Mutating a nanobody against an antibiotic biosynthesis monooxygenase

The target was an antibiotic biosynthesis monooxygenase from a Dehalococcoidia bacterium.

Target sequence: MIVLIANLKVTEGKGNDVIEAFKEVVPKIRQDPGTVAYNILQAADDPDKITVYEKYENLEALQYHGQTEHFREFGRSTRDLFAGRAEITRYEEVV

Starting nanobody, numbered sequentially along its chain: QVQLQESGGGLVQAGDSLRLSCTTSGSIERIDLTGWFRQAPGEEREFGASINRRGSTFYADSVKGRFTISRDNAKNTVYLQMNSLKAEDTAVYYCAAFTLRRYVFFGMDYYWGQGTQVTVSS

Predicted structure:
């Protein structure tokens, strides 16, 4: 299992726009082979603080996800909503 | 820093086979995937095939059944065996390497080779 947590660098004031864009793409992402979980979290006290929880069966599933047209299109259409690279940490699922 | 060197490209006839090689060197950084992409003139770079550290392989539909990726760990070399070549396989072929440390949210941040030309004439 590959578990990733991505803390996104959202452009100030664009958090709800990011959420709306995710609502369009996440159902397609969840259908990608080997994608176990894909959850978008918005902080209760900061709409611009957005975290993504991602879980994949293996590295091939992660590679597949990154190369789908729906995810690449999401990246192109949302480029102006982000102020920098996401901070991404790999986790081991211990329980 | 990972360095990649491709070899084995050239001019061949339709129906021929070629084997491309990619040798990795430089940093002792752990490589999680090695693979091959290709780029025809005027087109975007297209995924072809990859192999992970455990030897598991993955192929794009356009090459599945005709191309085979393999690895020789003793030589730090990944091969792309290309059979039944067609004119549409004409492209620059790039070796690529990926580490999970270089994962970016909007894609895979590969290390790239300089490319090797494959030209298939009819």
């Amino acid at each position: 299992m590959i578990v990733l947590i991505a803390n996104l660098k959202v452009t100030e004031g664009k958090g709800n726009d990011v959420i709306e864009a995710f609502k369009e793409v996440v159902p397609k992402i969840r259908q990608d082979p080997g994608t176990v979980a894909y959850n978008i979290l918005q902080a209760a006290d900061d709409p611009d603080k957005i975290t993504v929880y991602e879980k994949y069966e293996n590295l091939e599933a992660l590679q597949y996800h990154g190369q789908t047209e729906h995810f690449r299109e999401f990246g192109r259409s949302t480029r102006d909503l982000f102020a920098g690279r996401a901070e991404i940490t790999r986790y081991e699922e211990v329980v | 820093q990972v360095q990649l060197q491709e070899s084995g490209g050239g001019l061949v006839q339709a129906g021929d086979s070629l084997r491309l090689s990619c040798t990795t060197s430089g940093s002792i950084e752990r490589i999680d995937l090695t693979g091959w992409f290709r780029q025809a003139p005027g087109e975007e770079r297209e995924f072809g095939a990859s192999i992970n550290r455990r030897g598991s392989t993955f192929y794009a539909d356009s090459v599945k059944g005709r191309f085979t990726i393999s690895r020789d760990n003793a030589k730090n070399t990944v091969y792309l065996q290309m059979n039944s070549l067609k004119a549409e396989d004409t492209a620059v072929y790039y070796c690529a390497a990926f580490t999970l440390r270089r994962y970016v949210f909007f894609g895979m941040d590969y290390y790239w080779g300089q490319g090797t030309q494959v030209t298939v004439s009819s």

All structures and binding effects were predicted from computer models, not measured.

The first variant combined N52T in CDR2 with V104T in CDR3. The starting binder could not be placed reliably on the target, so neither old residue had assignable contacts. Once these mutations were made, the binder was predicted to grip the target far more tightly, and the variant became the baseline. Thr52 rested against target Glu60, while Thr104 grazed target Arg85 and Ile88. Threonine offers both a hydroxyl and a methyl group, which may suit these partly polar surroundings, but neither mutation could be credited alone.

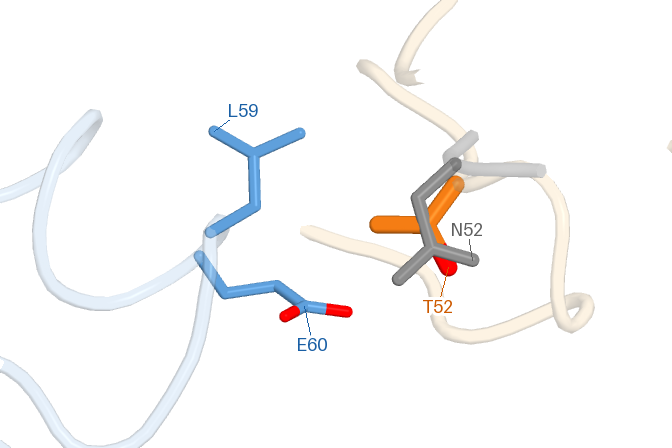
N52T beside target Leu59 and Glu60, with the old side chain gray, the new one orange and target residues blue. Throughout, dashed lines are the polar contacts of just the one model drawn; the text goes by what most predictions agree on, which may be fewer bonds.

Variant 2 carried F58L and D109E. Phe58 in CDR2 had lain against target Tyr64, and Asp109 in CDR3 had brushed target Arg85. The prediction was a loss of affinity, so the baseline stood. Leu58 only skimmed target Glu60 and Gln63, while Glu109 formed a salt bridge with Arg85. The new charge pair apparently did not repay the lost aromatic packing.

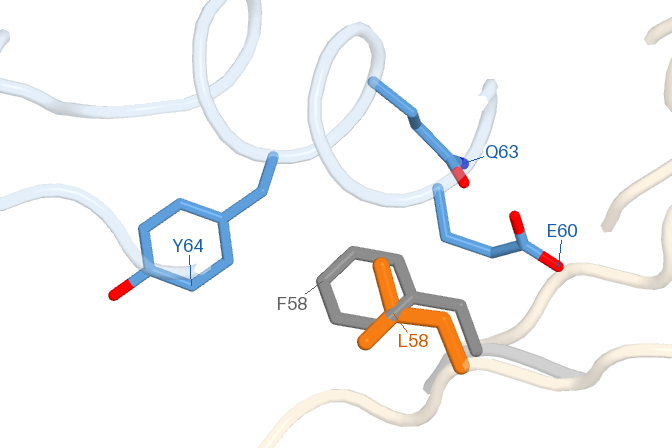
F58L with target Glu60, Gln63 and Tyr64.

Next came D32L and F105I. Asp32 in CDR1 had lightly touched target Leu59, whereas Phe105 in CDR3 had nestled among target Ala6, Leu8, Phe22, Val52 and Glu54. Upon these mutations, the complex was predicted to form far less readily. No dependable pose remained. A short, branched isoleucine might fail to fill this largely hydrophobic pocket, although D32L could also have contributed.

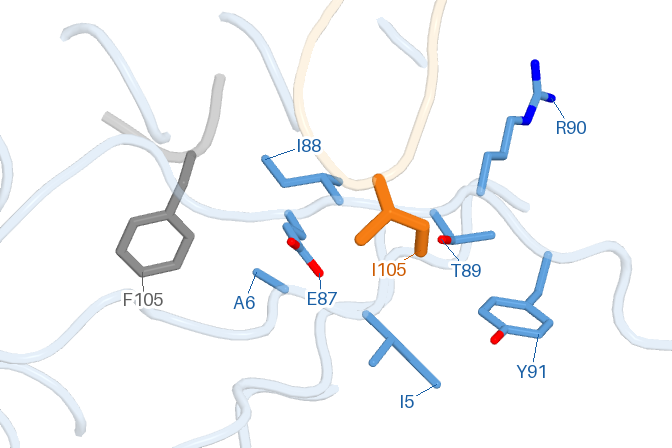
F105I overlaid on the earlier pose, near target Ala6, Ile88 and Arg90.

Variant 4 made L100F and Y103Q in CDR3. Leu100 had contacted target Leu59 and Arg90, and Tyr103 had lain against target Leu4, Leu62 and Ile88 while hydrogen bonding to Glu54. With both mutations, predicted binding went down sharply. The binder's position became uncertain. Glutamine can hydrogen bond but lacks a broad ring to cover hydrophobic neighbors, and phenylalanine may have crowded position 100.

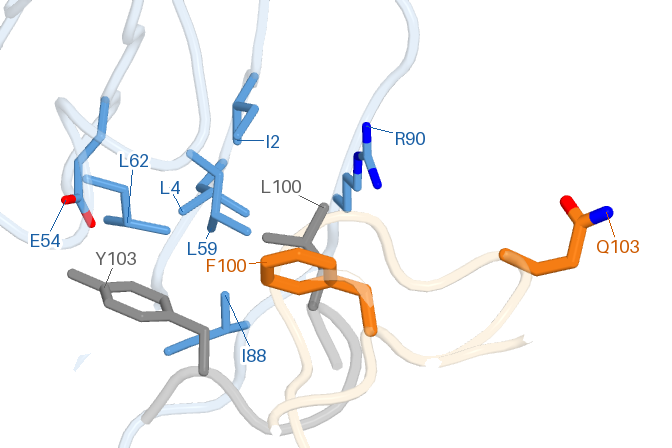
Y103Q and L100F overlaid on the earlier pose, with target Leu4, Glu54, Leu59, Leu62, Ile88 and Arg90.

The following pair was S56I and F98Y. Ser56 in CDR2 had touched and hydrogen bonded to target Glu60, and Phe98 in CDR3 had leaned on target Leu59. This variant behaved as a compromised binder in the model. Both new residues kept those partners, but Ile56 made no hydrogen bond, and the binder's Phe105 lost contact with target Glu54. Replacing a hydroxyl with hydrocarbon beside a carboxylate was a plausible cost.

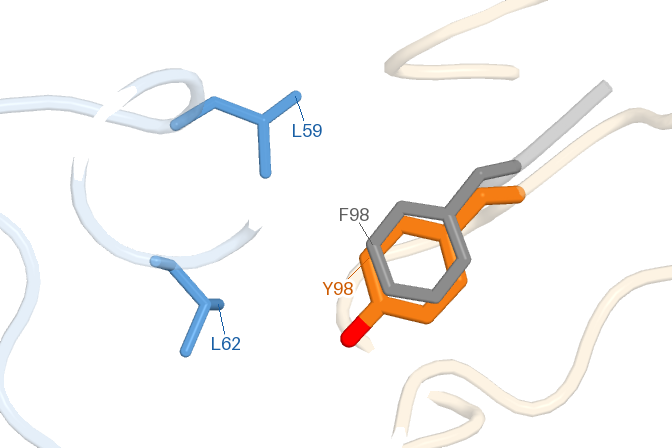
F98Y with target Leu59 and Leu62.

Variant 6 joined D32L to Y110I. Asp32 had sat at the edge of target Leu59, and Tyr110 in CDR3 had hydrogen bonded to target Gln63. The predicted binding outlook was strongly negative. The model found no settled arrangement. Isoleucine cannot supply that hydrogen bond, but D32L had now accompanied both of its partners in a lost pose and remained a possible cause.

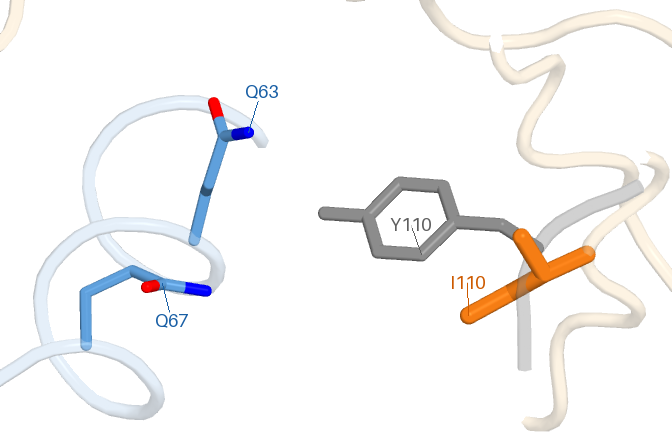
Y110I overlaid on the earlier pose, with target Gln63 and Gln67.

Variant 7 combined S56G and F58L, replacing the serine bonded to target Glu60 and the ring resting on target Tyr64. Once both were made, the binder was expected to hold the target far more tightly, and this became the baseline. Gly56 hydrogen bonded to Glu60 through its backbone, Leu58 fitted against target Gln63 and Tyr64, and the binder's Leu33 also reached Gln63. Binder Glu44 lost its salt bridge to target Arg72, and Phe98 eased away from target Leu59. Since F58L had fared poorly alongside D109E, its effect seemed to depend on context; glycine may have let CDR2 settle so that leucine fitted.

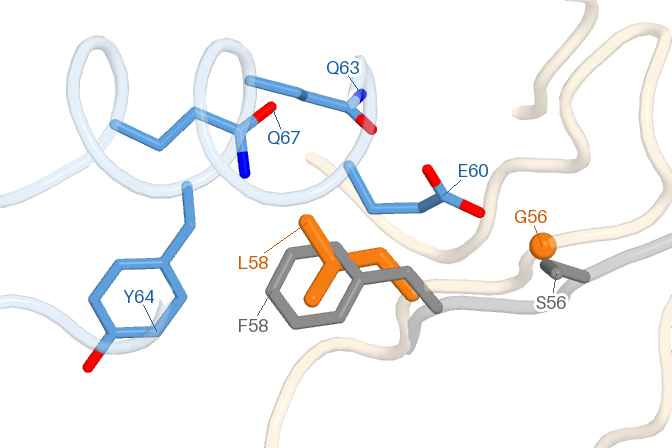
F58L and S56G with target Glu60, Gln63, Tyr64 and Gln67.

R54D in CDR2 and D109E in CDR3 then changed residues that had no persistent target contact in the baseline. The computed result was an affinity loss. Asp54 remained unengaged, while Glu109 again paired with target Arg85, and the binder's Tyr110 lost its hydrogen bond to target Gln63. Aspartate might have been unwelcome on a loop facing target Glu60. In neither D109E variant was the salt bridge enough to improve the prediction.

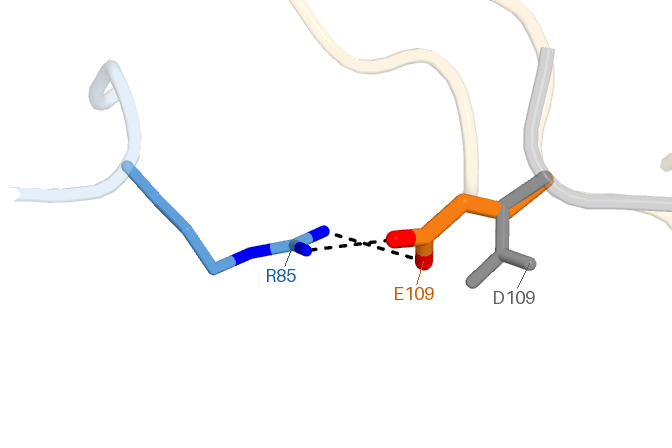
D109E with target Arg85.

Variant 9 introduced G55Y and T104D. Gly55 in CDR2 had made no lasting contact, and Thr104 had just reached target Arg85 and Ile88. Upon these mutations, the modelled complex formed much less readily. Tyr55 found no partner. Asp104 lay against Arg85 in a salt bridge, but binder Leu100 lost target Leu59 and binder Phe105 lost target Glu54. The charge pair may have pulled CDR3 out of position, or removing glycine may have strained CDR2.

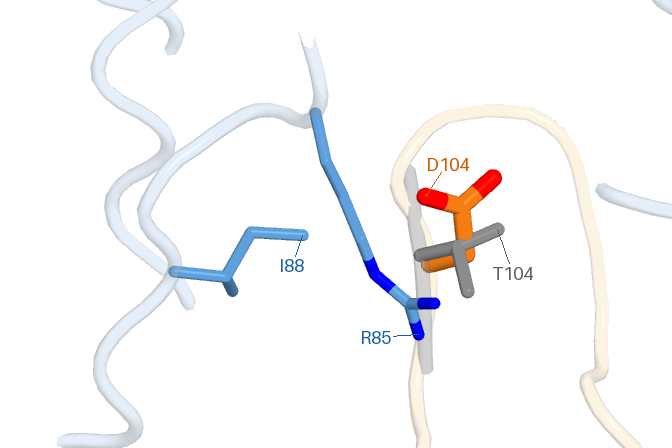
T104D with target Arg85 and Ile88.

G56S and Y110A were tried together. The Gly56 backbone had hydrogen bonded to target Glu60, and Tyr110 to target Gln63. With these mutations in place, predicted binding fell steeply. No trustworthy pose emerged. Serine at position 56 had been compatible with a defined pose earlier, which cast more suspicion on removing the tyrosine, although that serine had been paired with Phe58.

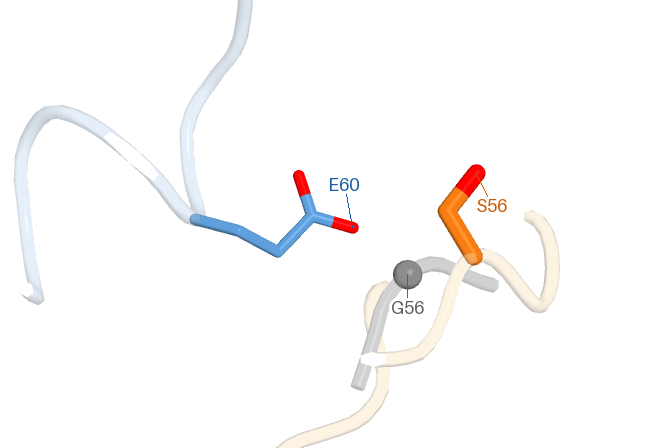
G56S with target Glu60.

Variant 11 carried F98K and Y110S. Phe98 had only grazed target Leu59, while Tyr110 had held its bond to target Gln63. The variant was predicted to be a severely compromised binder. Its placement could not be resolved. Serine retains a hydroxyl but probably lacks the reach of tyrosine, and lysine may have brought an unpaired charge near a hydrophobic patch.

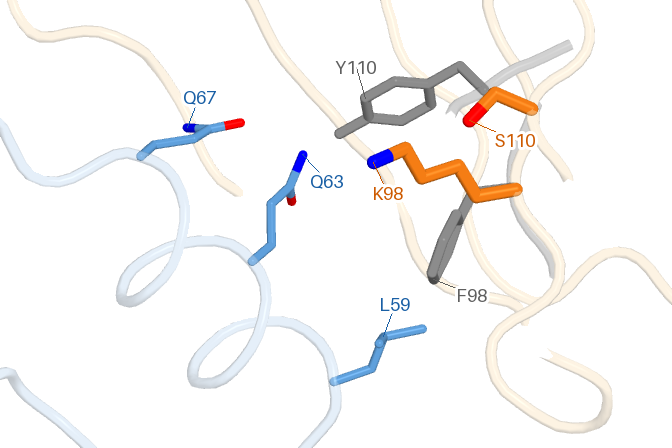
F98K and Y110S overlaid on the earlier pose, with target Leu59, Gln63 and Gln67.

The next mutations were T99S and F105L, both in CDR3. Thr99 had no regular partner, while Phe105 had been surrounded by target Ala6, Leu8, Phe22, Val52, Glu54 and Phe71. The computed outlook for binding was decidedly negative. Ser99 stayed out of contact. Leu105 met target Leu8, Phe22 and Phe82 but left the rest of the pocket, suggesting that it filled the space poorly. Binder Arg30 also came close to the like-charged target Arg90.

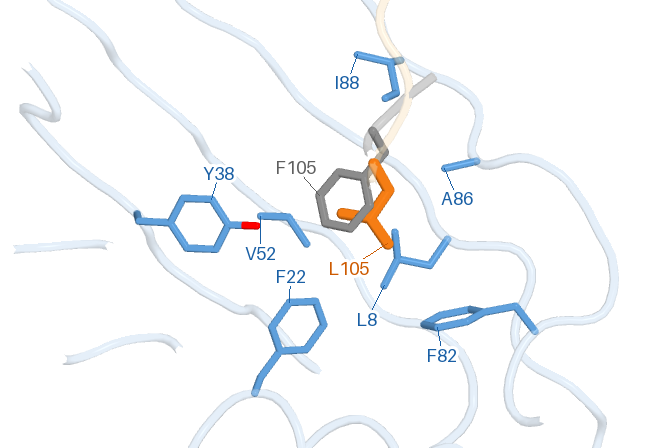
F105L with target Leu8, Phe22, Val52 and Phe82.

Variant 13 paired F105L, at the same pocket, with E29S at a CDR1 position lacking stable contacts. Once these were made, the predicted grip was far looser than the baseline's. Ser29 found no partner, and Leu105 touched target Leu8, Phe22, Phe74 and Phe82. Binder Tyr103 gained packing with target Glu54 and a hydrogen bond to His65, while binder Leu100 lost target Leu59. A similar result with a different noncontacting companion pointed to F105L as the likely cause.

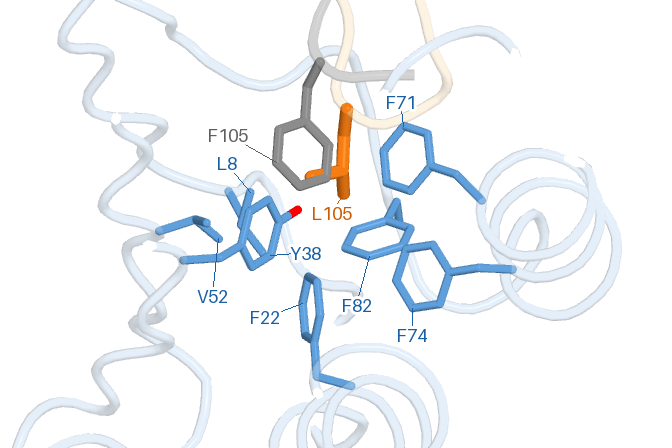
F105L with target Leu8, Phe22, Phe71, Phe74 and Phe82.

Variant 14 made F98G and M108F in CDR3. Phe98 had been in marginal contact with target Leu59, and Met108 had rested on target Gln63. The prediction was an affinity gain, making this the baseline. Gly98 had no consistent contact, but Phe108 now lay against Leu59, perhaps using room freed by the other ring's removal. Binder Arg54 gained target Glu60 and binder Leu58 gained target Gln67. In exchange, the binder's Leu33, Phe47 and Tyr103 lost packing with target Leu59, Gln63 and Ile88, respectively. The two mutations may have worked only as a pair.

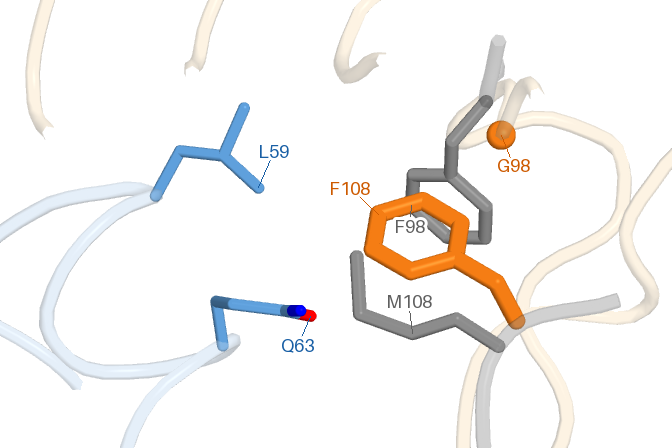
M108F and F98G with target Leu59 and Gln63.

G56N and L100N followed. Gly56 had by now only brushed target Glu60, and Leu100 had lain along target Arg90. Upon mutation, the complex was expected to form far less readily. Asn56 touched and hydrogen bonded to Glu60, and Asn100 shifted to target Leu59. Despite new contacts elsewhere, binder Ser50, Thr52 and Arg54 lost interactions with target Gln63, Leu59 and Glu60, respectively. The asparagines may have displaced CDR2 and removed useful hydrophobic cover from Arg90.

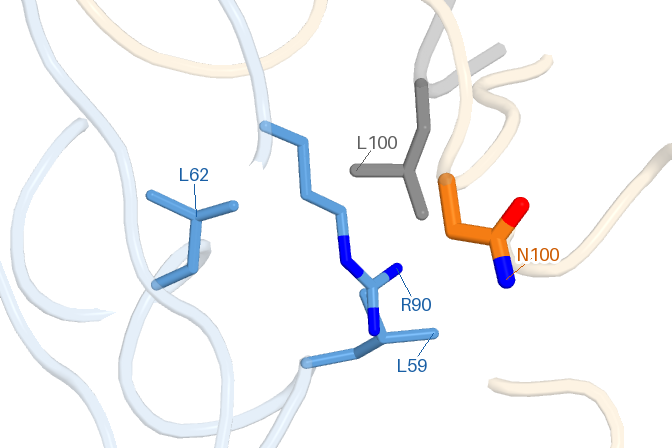
L100N with target Leu59, Leu62 and Arg90.

Variant 16 altered CDR1 with D32G and L33F. Asp32 had skimmed target Leu59, and Leu33 had pressed against target Gln63. With these mutations, computed binding went down. Gly32 stayed in light contact, while Phe33 spanned Leu59 and Gln63. The binder's CDR3 gained contacts with target Ile2, Ile88 and Glu54, but its Phe108 lost Leu59. The two rings may have competed for the same surface.

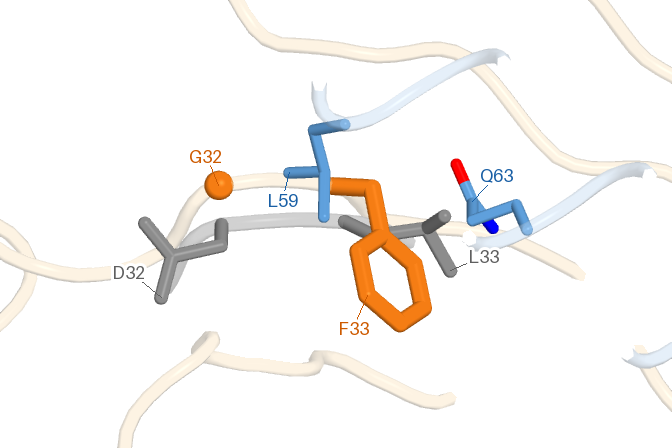
L33F and D32G with target Leu59 and Gln63.

Variant 17 combined L100P and F108L, replacing the binder's contacts with target Arg90 and Leu59, respectively. It behaved in the model as a heavily compromised binder. No reliable docking geometry remained. Proline restricts the backbone and may have distorted CDR3, while leucine offered less surface than the ring it replaced.

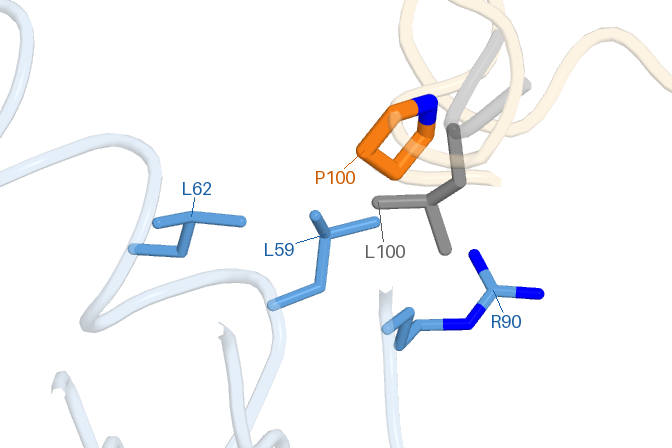
L100P overlaid on the earlier pose, with target Leu59, Leu62 and Arg90.

L33N and F105W came next. Leu33 had adjoined target Gln63, and Phe105 had occupied the pocket of target Ala6, Leu8, Phe22, Val52 and Phe71. The predicted outlook was strongly negative. Asn33 hydrogen bonded to Gln63, and Trp105 kept the pocket contacts while adding target Phe74. However, binder Phe106 lost target Phe71 and Phe74, and binder Arg54 lost target Glu60. The larger ring may have crowded out its neighbor, though L33N could have shared the cost.

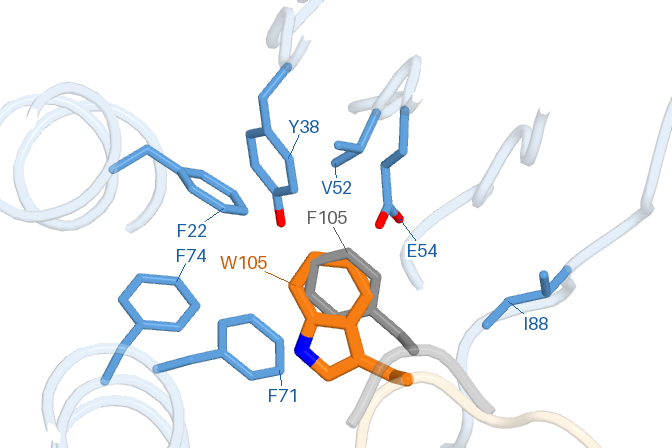
F105W with target Phe22, Val52, Phe71 and Phe74.

Variant 19 carried F106W and F108S. Phe106 in CDR3 had sat among target Phe71, Phe74, Gly75 and Phe82, and Phe108 against target Leu59. Once these were made, the binder was predicted to grip far more loosely. It could no longer be positioned with confidence. Tryptophan may have been too bulky for the aromatic cluster, and serine too small and polar to cover Leu59.

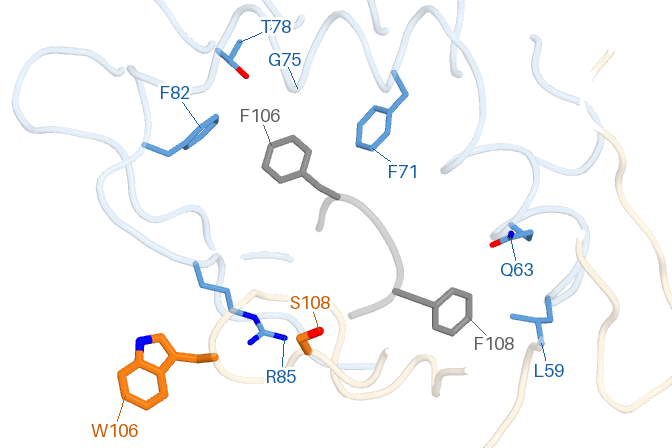
F106W and F108S overlaid on the earlier pose, with target Leu59, Phe71, Gly75 and Phe82.

The best design overall was variant 14, carrying N52T, S56G, F58L, F98G, V104T and M108F. It had a confidently modelled interface and was predicted to bind far better than the starting nanobody.

Final sequence: QVQLQESGGGLVQAGDSLRLSCTTSGSIERIDLTGWFRQAPGEEREFGASITRRGGTLYADSVKGRFTISRDNAKNTVYLQMNSLKAEDTAVYYCAAGTLRRYTFFGFDYYWGQGTQVTVSS

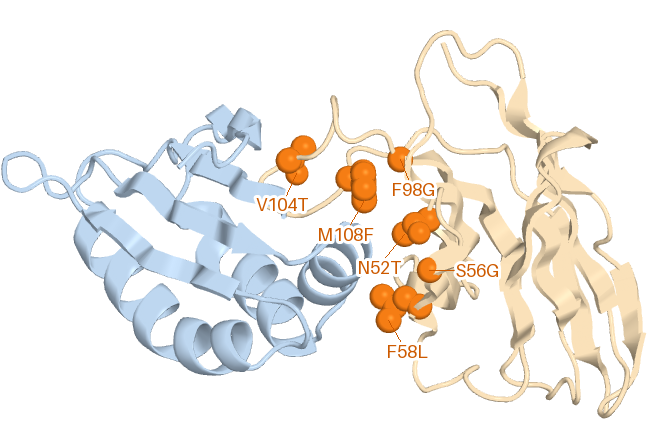
The final complex, with the target pale blue, the binder pale orange and side chains differing from the start as orange spheres.

The predictions favored a closely fitted aromatic core in CDR3. Binder Phe105 filled the pocket around target Ala6, Leu8, Phe22, Val52 and Phe71, and Phe106 joined target Phe71, Phe74, Gly75 and Phe82. Around them, the favored residues were Tyr103 against target Leu4 and Leu62, Leu100 along target Arg90, and Phe108 on target Leu59 together with glycine at binder position 98.

The target's Glu60 and Gln63 were best served by well-placed polar groups. Binder Thr52 hydrogen bonded to Glu60 and Arg54 formed a salt bridge with it, while Ser50 and Tyr110 hydrogen bonded to Gln63. Binder Gly56 with Leu58 suited the helical surface running to target Tyr64 and Gln67, supported by Leu33 and framework Phe47. Binder Asp109 sufficed to pair with target Arg85.

The predictions disfavored variants that resized Phe105 or Phe106, replaced Leu100, Tyr103 or Tyr110, enlarged position 33, or sought Arg85 with Asp104 or Glu109. Because mutations came in pairs, these warnings were firmest where a result recurred, as at positions 100, 105 and 110. A new hydrogen bond or salt bridge was seldom favored when established contacts were lost with it.